# Substitutions in a minibinder directed at an actinomycete antitoxin

## The starting design

The starting design is a 92-residue minibinder that meets two helices of its target, an antitoxin from Actinomycetes, and the loop between them. All structures and binding effects described here are computed rather than measured, and may be mistaken.

Target sequence, possibly a single domain: MDTYPITEARNKLGALARQVSAEQKHIALSDRGQTMAVLISPAELEELEYHRAAAEYLARKARGETGPAVPHDEARRRVLGEAS

Starting binder: SETVLAIKIAKKFKKLSKKKRKKFMEKVEKFIEKKAKKLGKSIEDMSYELDVGGEGNGMPAVMLLLMLLSVVFDEEELKEILDDINEIAEED

Computed backbone of the complex, before any changes:
């Protein structure tokens, strides 16, 4: 993982952002030798959010906390974005 | 794993047009019909614990699809469904 001091990153932030987006790399920003943040692409952030949502759902399901069952017709309408 | 496959399908679904999303759901429903038949039910009698939280439409459609796929299908079925959505995505 490439690491840049924050002061250096400031001067080339546009180039670093484009690199992260195009190559889906992680770029660490450091201050006095401590990593303070990591740049990730929007696509990778979305991927992480899907995994987190799935994990949180499975945990709630294991605890019996998923609420009442949804009929198929309603599930279909919501997935397709159709009005009730 | 099943989660990885379900996420791949959900990501492709997000990129589909409305027409292709409907076509994809029709293919998914054919798999559900087979499962319902084994339970002595029609698809209209199926229901799912999808954790919609009681809110109206707070969950994006893609996340709802992800939950549906995760609840209903095993890995082998998800592989077939992934092939179906890839085929639909490549249509003109």
């Amino acid at each position: 993982m490439d690491t840049y001091p924050i002061t250096e990153a400031r001067n080339k932030l546009g180039a670093l952002a484009r690199q992260v987006s195009a190559e889906q790399k992680h770029i660490a920003l450091s201050d006095r030798g401590q990593t303070m943040a990591v740049l990730i692409s929007p696509a990778e952030l979305e991927e992480l959010e899907y995994h987190r949502a799935a994990a949180e759902y499975l945990a709630r399901k294991a605890r019996g906390e998923t609420g009442p069952a949804v009929p198929h017709d309603e599930a279909r309408r919501r997935v397709l974005g159709e009005a009730s | 794993s099943e989660t990885v496959l379900a996420i791949k399908i959900a990501k492709k679904f997000k990129k589909l047009s409305k027409k292709k999303r409907k076509k994809f759901m029709e293919k998914v429903e054919k798999f559900i019909e087979k499962k319902a038949k084994k339970l002595g039910k029609s698809i209209e009698d199926m229901s799912y614990e999808l954790d919609v939280g009681g809110e109206g439409n707070g969950m994006p459609a893609v996340m709802l699809l992800l939950m549906l796929l995760s609840v209903v299908f095993d890995e082998e079925e998800l592989k077939e469904i992934l092939d179906d959505i890839n085929e639909i995505a490549e249509e003109d």

Binder helices 1 and 3 pack against the target's Tyr50, with the acidic Glu46 and Glu47 nearby. A long binder loop pairs with the target backbone at Val70 and His72, while side chains from all three binder helices surround the target's Val79. Each mutant is made from, and compared with, the best design so far, called the current lead.

## E49D

Binder Glu49, in the long loop, hydrogen-bonds to the target's Thr66 and, through its backbone, to Tyr57. The binder bearing E49D is predicted to engage the target about as tightly as the starting design, which remains the lead. The shorter aspartate keeps only the backbone bond, suggesting that the link to Thr66 contributes little.

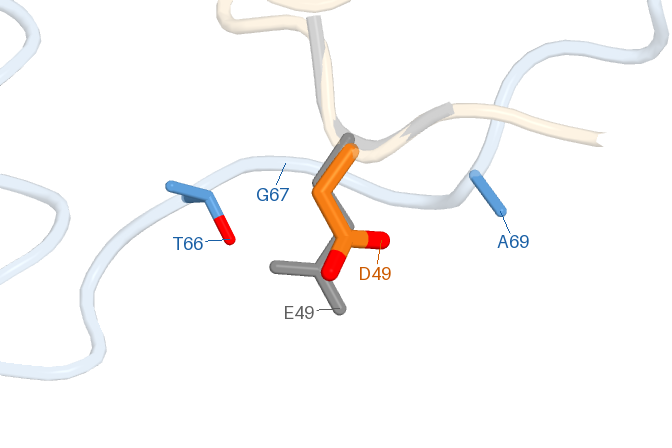
E49D near target Thr66, Gly67 and Ala69, with the old side chain gray, the new one orange and target residues blue. In every panel, a dashed line is a polar contact in that particular model; the text goes by what most predictions agree on, which may be fewer bonds.

## M25I

Met25, on binder helix 2, packs against the target's Val79 and Leu80. For predicted binding, M25I is inconsequential, and it is not retained. Isoleucine keeps both contacts and also touches target Arg76, so either aliphatic side chain seems adequate here.

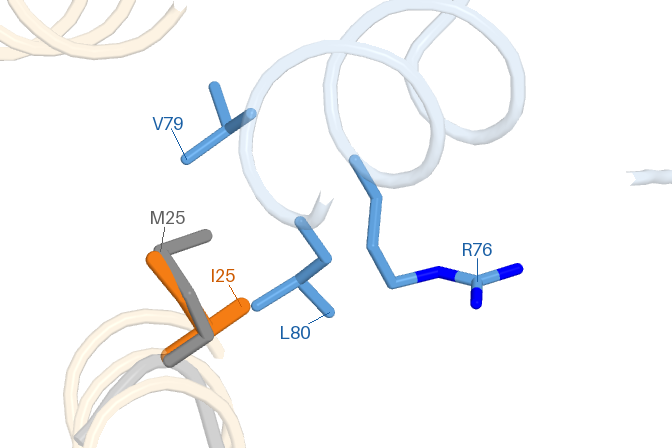
M25I beside target Arg76, Val79 and Leu80.

## I7V and Y48M

Ile7, on binder helix 1, rests on the target's Tyr50 and His51. Binder Tyr48, in the loop, pairs with the backbone of target Val70, hydrogen-bonds to His72 and packs on His72 and Ala75. Our model suggests that I7V with Y48M severely hinders recognition, and the pair is discarded. No reliable bound arrangement emerges. Losing the aromatic ring may unsettle the loop, but this mutant alone cannot separate the substitutions.

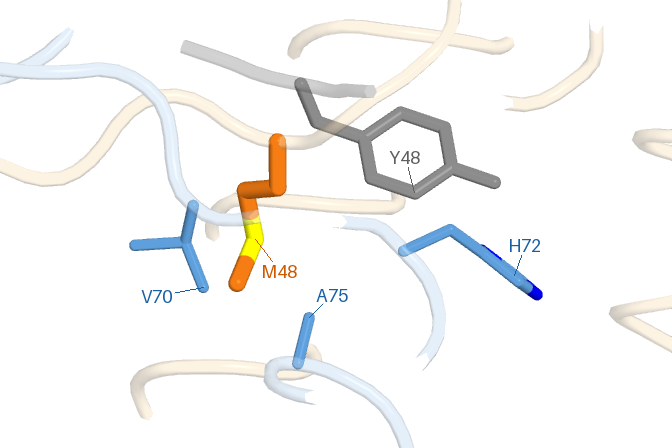
Y48M with target Val70, His72 and Ala75.

## K22R and M63A

Lys22, on binder helix 2, lies near the similarly charged target Arg76, and Met63, on helix 3, packs on target Tyr50. With K22R and M63A, predicted affinity is essentially neither gained nor lost, so the lead stands. Arg22 forms a salt bridge with target Glu82, while Ala63 has no stable contact and binder Val71 leaves target Tyr57. These changes may cancel, or each may matter little.

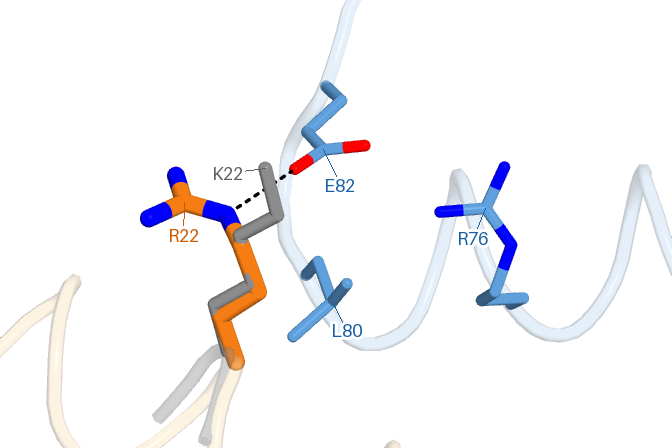
K22R among target Arg76, Leu80 and Glu82.

## E29P

Glu29, on binder helix 2, packs against the target's His72 and Arg76, hydrogen-bonding to the first and forming a salt bridge with the second. With E29P, predicted binding falls steeply, and the mutant is rejected. The complex can no longer be modelled with confidence. Proline removes the carboxylate and probably distorts the helix, and either could be responsible.

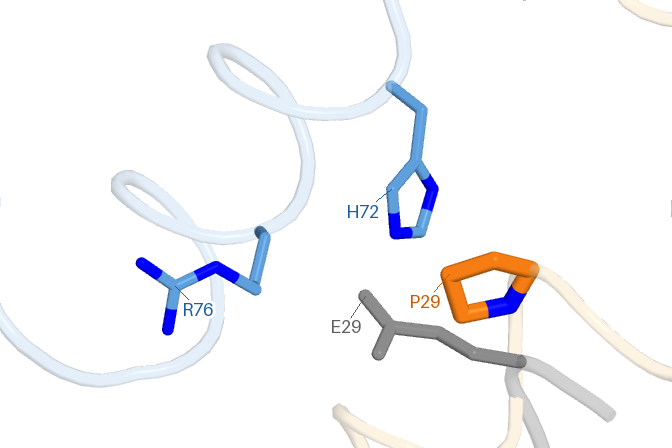
E29P opposite target His72 and Arg76.

## I7V and V52P

I7V again shortens the binder side chain on target Tyr50 and His51, now alongside V52P at a loop residue that only grazes target Val70 and Arg78. This mutant is predicted to engage the target more tightly and becomes the current lead. Val7 keeps both contacts, and Pro52 settles against Val70 and Arg78, perhaps stiffening the loop, although some packing on target Tyr57 and Arg60 is lost. Neither substitution can be credited alone, but the tolerance of Val7 points toward Y48M in the earlier collapse.

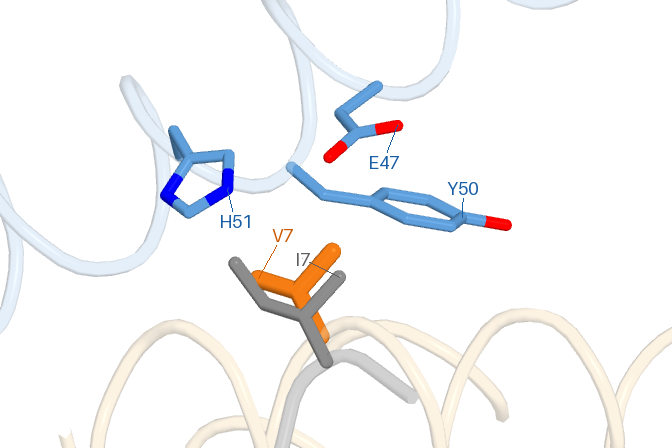
I7V near target Glu47, Tyr50 and His51.

## V7T and E55D

Binder Val7 packs on target Tyr50 and His51, while loop residue Glu55 just brushes target Arg78. For predicted binding, V7T with E55D is harmful, and both are dropped. Thr7 keeps the same partners, and Asp55 has no lasting contact. A hydroxyl may suit this aromatic surface poorly, though the shortened acid could share the blame.

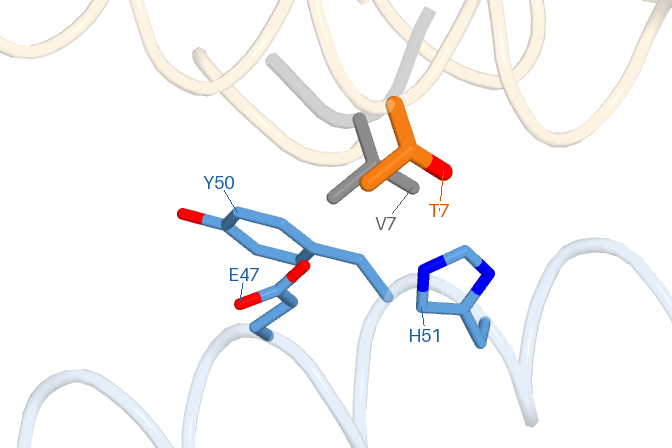
V7T near target Glu47, Tyr50 and His51.

## A10L

Ala10, on binder helix 1, makes no consistent contact with the target. Our model suggests that A10L has little effect on recognition, and alanine stays. Leucine reaches target Tyr50, but other binder residues already cover that ring, which may leave little to gain.

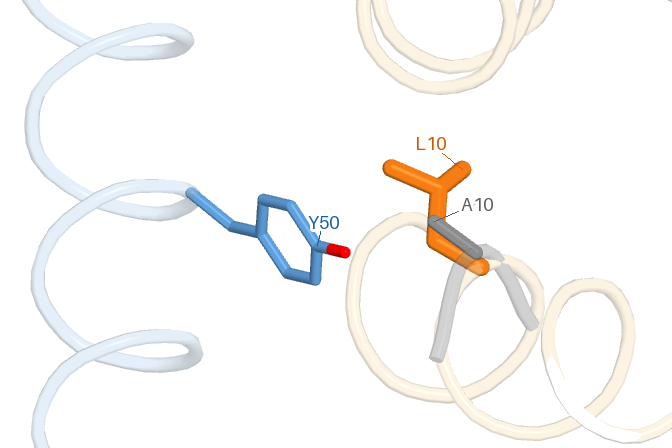
A10L beside target Tyr50.

## L65Y

Leu65, on binder helix 3, packs against target Val79. As a result of L65Y, predicted affinity is reduced, so leucine is kept. Tyrosine lies instead on target Tyr50 and Ala54, and the binder shifts. Binder Glu49 finds new partners in target Arg60 and Gly67, but binder Ala61 leaves target Val79 and binder Val7 leaves target His51. The ring seems too bulky for the original fit.

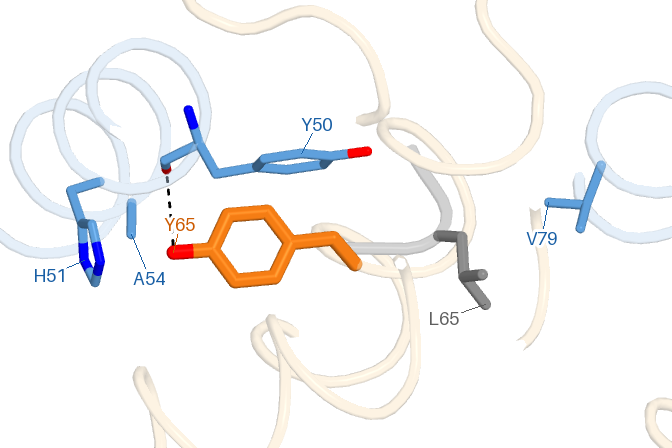
L65Y with target Tyr50, His51, Ala54 and Val79.

## K11R

Lys11, on binder helix 1, forms a salt bridge with target Glu47 and packs on Tyr50. Predicted binding goes up with K11R, and this mutant becomes the current lead. Arginine keeps those interactions, adds a salt bridge to target Glu46 and hydrogen-bonds to the backbone of Ala43, while binder Ala10 now touches Tyr50. The broad guanidinium group probably helps by serving several acceptors at once.

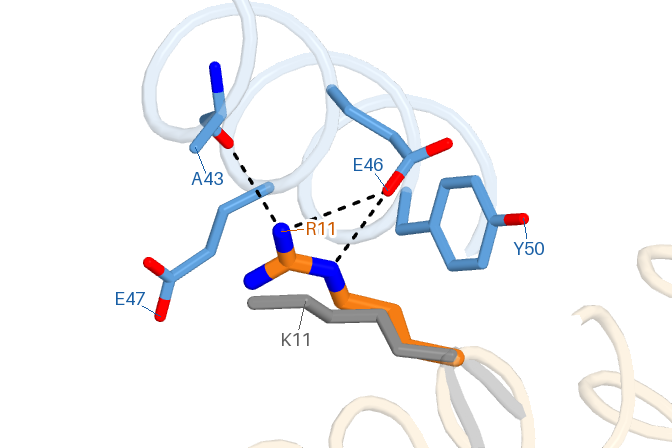
K11R facing target Ala43, Glu46, Glu47 and Tyr50.

## M25F and E55Q

Binder Met25 rests on target Val79 and Leu80, and in the current lead binder Glu55 forms a salt bridge with target Arg77, close to the acidic Glu74. The binder bearing M25F and E55Q is predicted to engage the target less tightly, and is set aside. Phe25 extends its packing to target His72 and Arg76, whereas Gln55 loses contact. Crowding by the ring or the missing salt bridge could explain the decline.

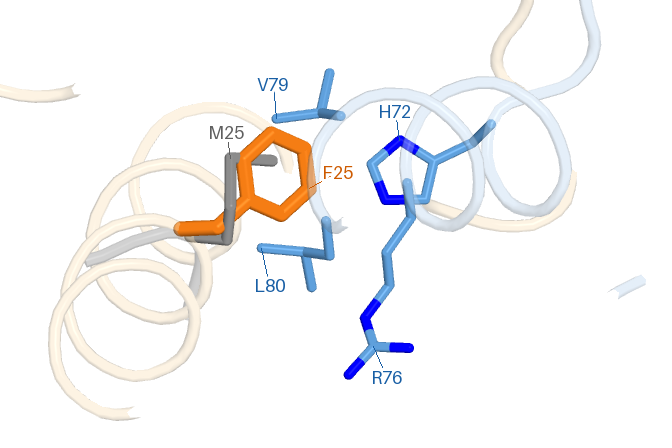
M25F against target His72, Arg76, Val79 and Leu80.

## P52I

Binder Pro52 packs on target Val70 and Arg78, and its backbone hydrogen-bonds to Arg78. For predicted binding, P52I makes little difference, and proline remains. Isoleucine keeps the packing without the hydrogen bond, while binder Asp51 gains a backbone bond to target Thr66. Nonpolar packing may therefore matter more here than proline's rigidity.

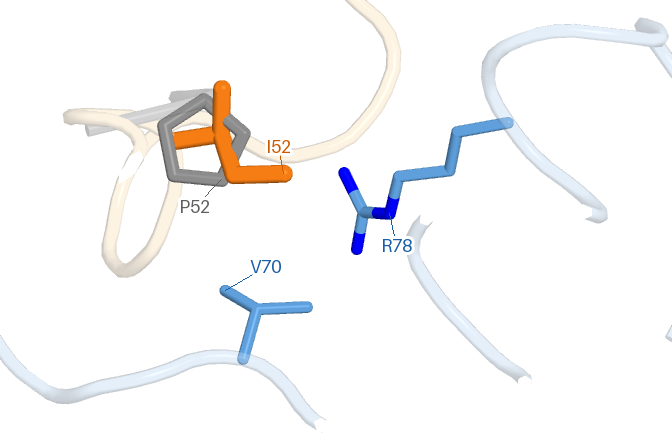
P52I against target Val70 and Arg78.

## S70L

Ser70, on binder helix 3, has no persistent contact with the target. Our model suggests that S70L enhances recognition, and it joins the current lead. Leucine packs against target Ala54, Tyr57 and Leu58, probably burying a hydrophobic patch that the small, polar serine cannot cover.

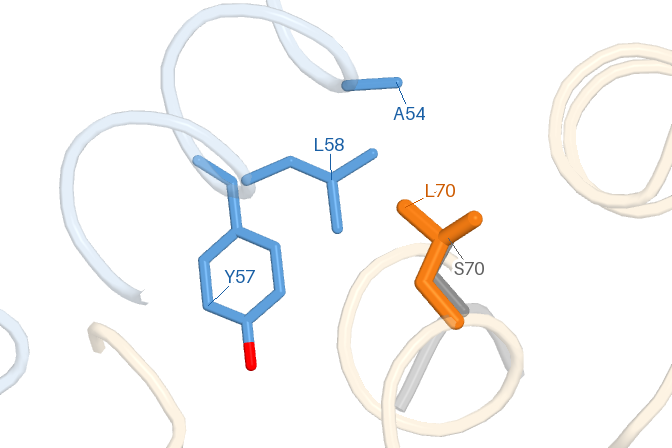
S70L facing target Ala54, Tyr57 and Leu58.

## Y48W and V62P

Binder Tyr48 hydrogen-bonds to target Val70 and His72 and packs on His72 and Ala75, while Val62, early in binder helix 3, touches target Tyr50. With Y48W and V62P, predicted affinity is gained, and both are carried forward. Trp48 preserves the hydrogen bonds but not the packing, Pro62 stays on Tyr50, and binder Glu49 gains contacts with target Thr66 and Ala69. Proline is often accommodated near the start of a helix, but these contacts do not clearly explain the gain or assign it to either substitution.

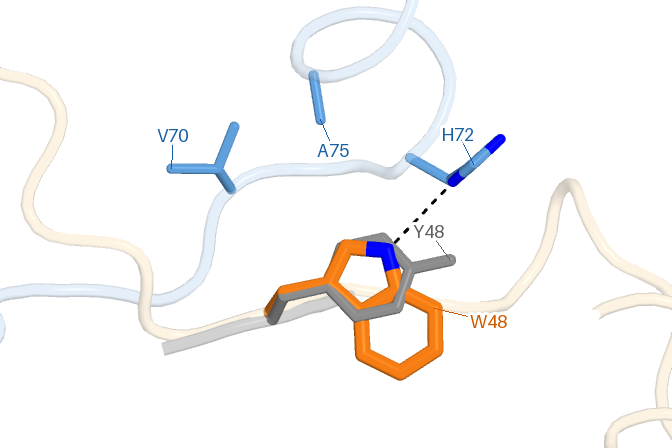
Y48W with target Val70, His72 and Ala75.

## V7L and G58D

Binder Val7 sits on target Tyr50 and His51, and loop residue Gly58 lightly touches target Arg78. Predicted binding drops sharply with V7L and G58D, and neither is kept. Leu7 retains its partners and Asp58 makes no stable contact, but binder Arg11 loses its interactions with target Ala43, Glu46 and Tyr50. Leucine may displace helix 1, or the loop may need glycine's flexibility.

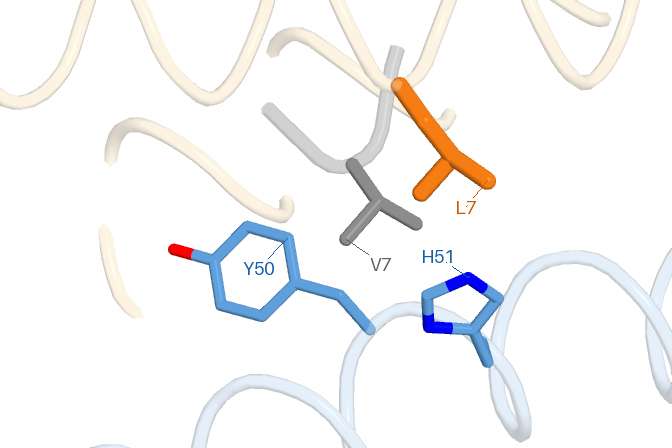
V7L beside target Tyr50 and His51.

## R11Y and G53E

Binder Arg11 engages target Ala43, Glu46, Glu47 and Tyr50, and the backbone of loop residue Gly53 hydrogen-bonds to target Arg78. The binder bearing R11Y and G53E is predicted to engage the target less tightly than the current lead, which stands. Tyr11 merely packs on Glu46, and Glu53 loses contact. Removing the positive charge is a likely cause, although the lost backbone bond may contribute.

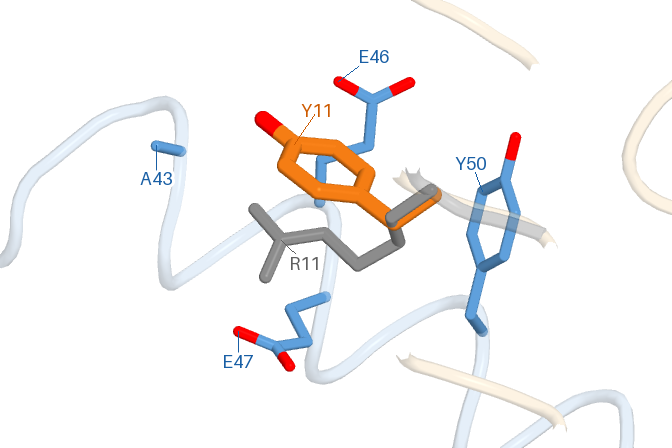
R11Y facing target Ala43, Glu46, Glu47 and Tyr50.

## The final design

The best design carries I7V, K11R, Y48W, V52P, V62P and S70L. Its interface is confidently modelled, and it is predicted to bind far better than the starting design.

Final binder: SETVLAVKIARKFKKLSKKKRKKFMEKVEKFIEKKAKKLGKSIEDMSWELDPGGEGNGMPAPMLLLMLLLVVFDEEELKEILDDINEIAEED

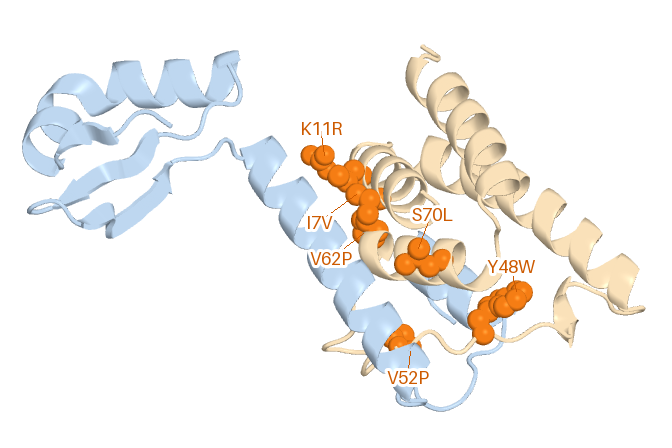
The final complex, with the target pale blue, the binder pale orange and substituted side chains as orange spheres.

## What this target wants from a binder

The predictions favor arginine at binder position 11, facing target Glu46 and Glu47, and leucine at position 70, covering target Ala54 and Leu58. These are the gains traceable to single substitutions. Around target Tyr50, they favor valine or isoleucine at binder position 7, with proline accepted at 62. Around target Val79, they favor aliphatic side chains at binder positions 25 and 65.

Along target residues 70 to 78, the preferred binder has glutamate at 29, an aromatic hydrogen-bonding residue at 48, and proline or isoleucine at 52. Proline at 29 and tyrosine at 65 are best avoided. Replacing binder Gly53, Glu55 or Gly58 also appears risky, as does threonine or leucine at 7, though each was tested only alongside another substitution.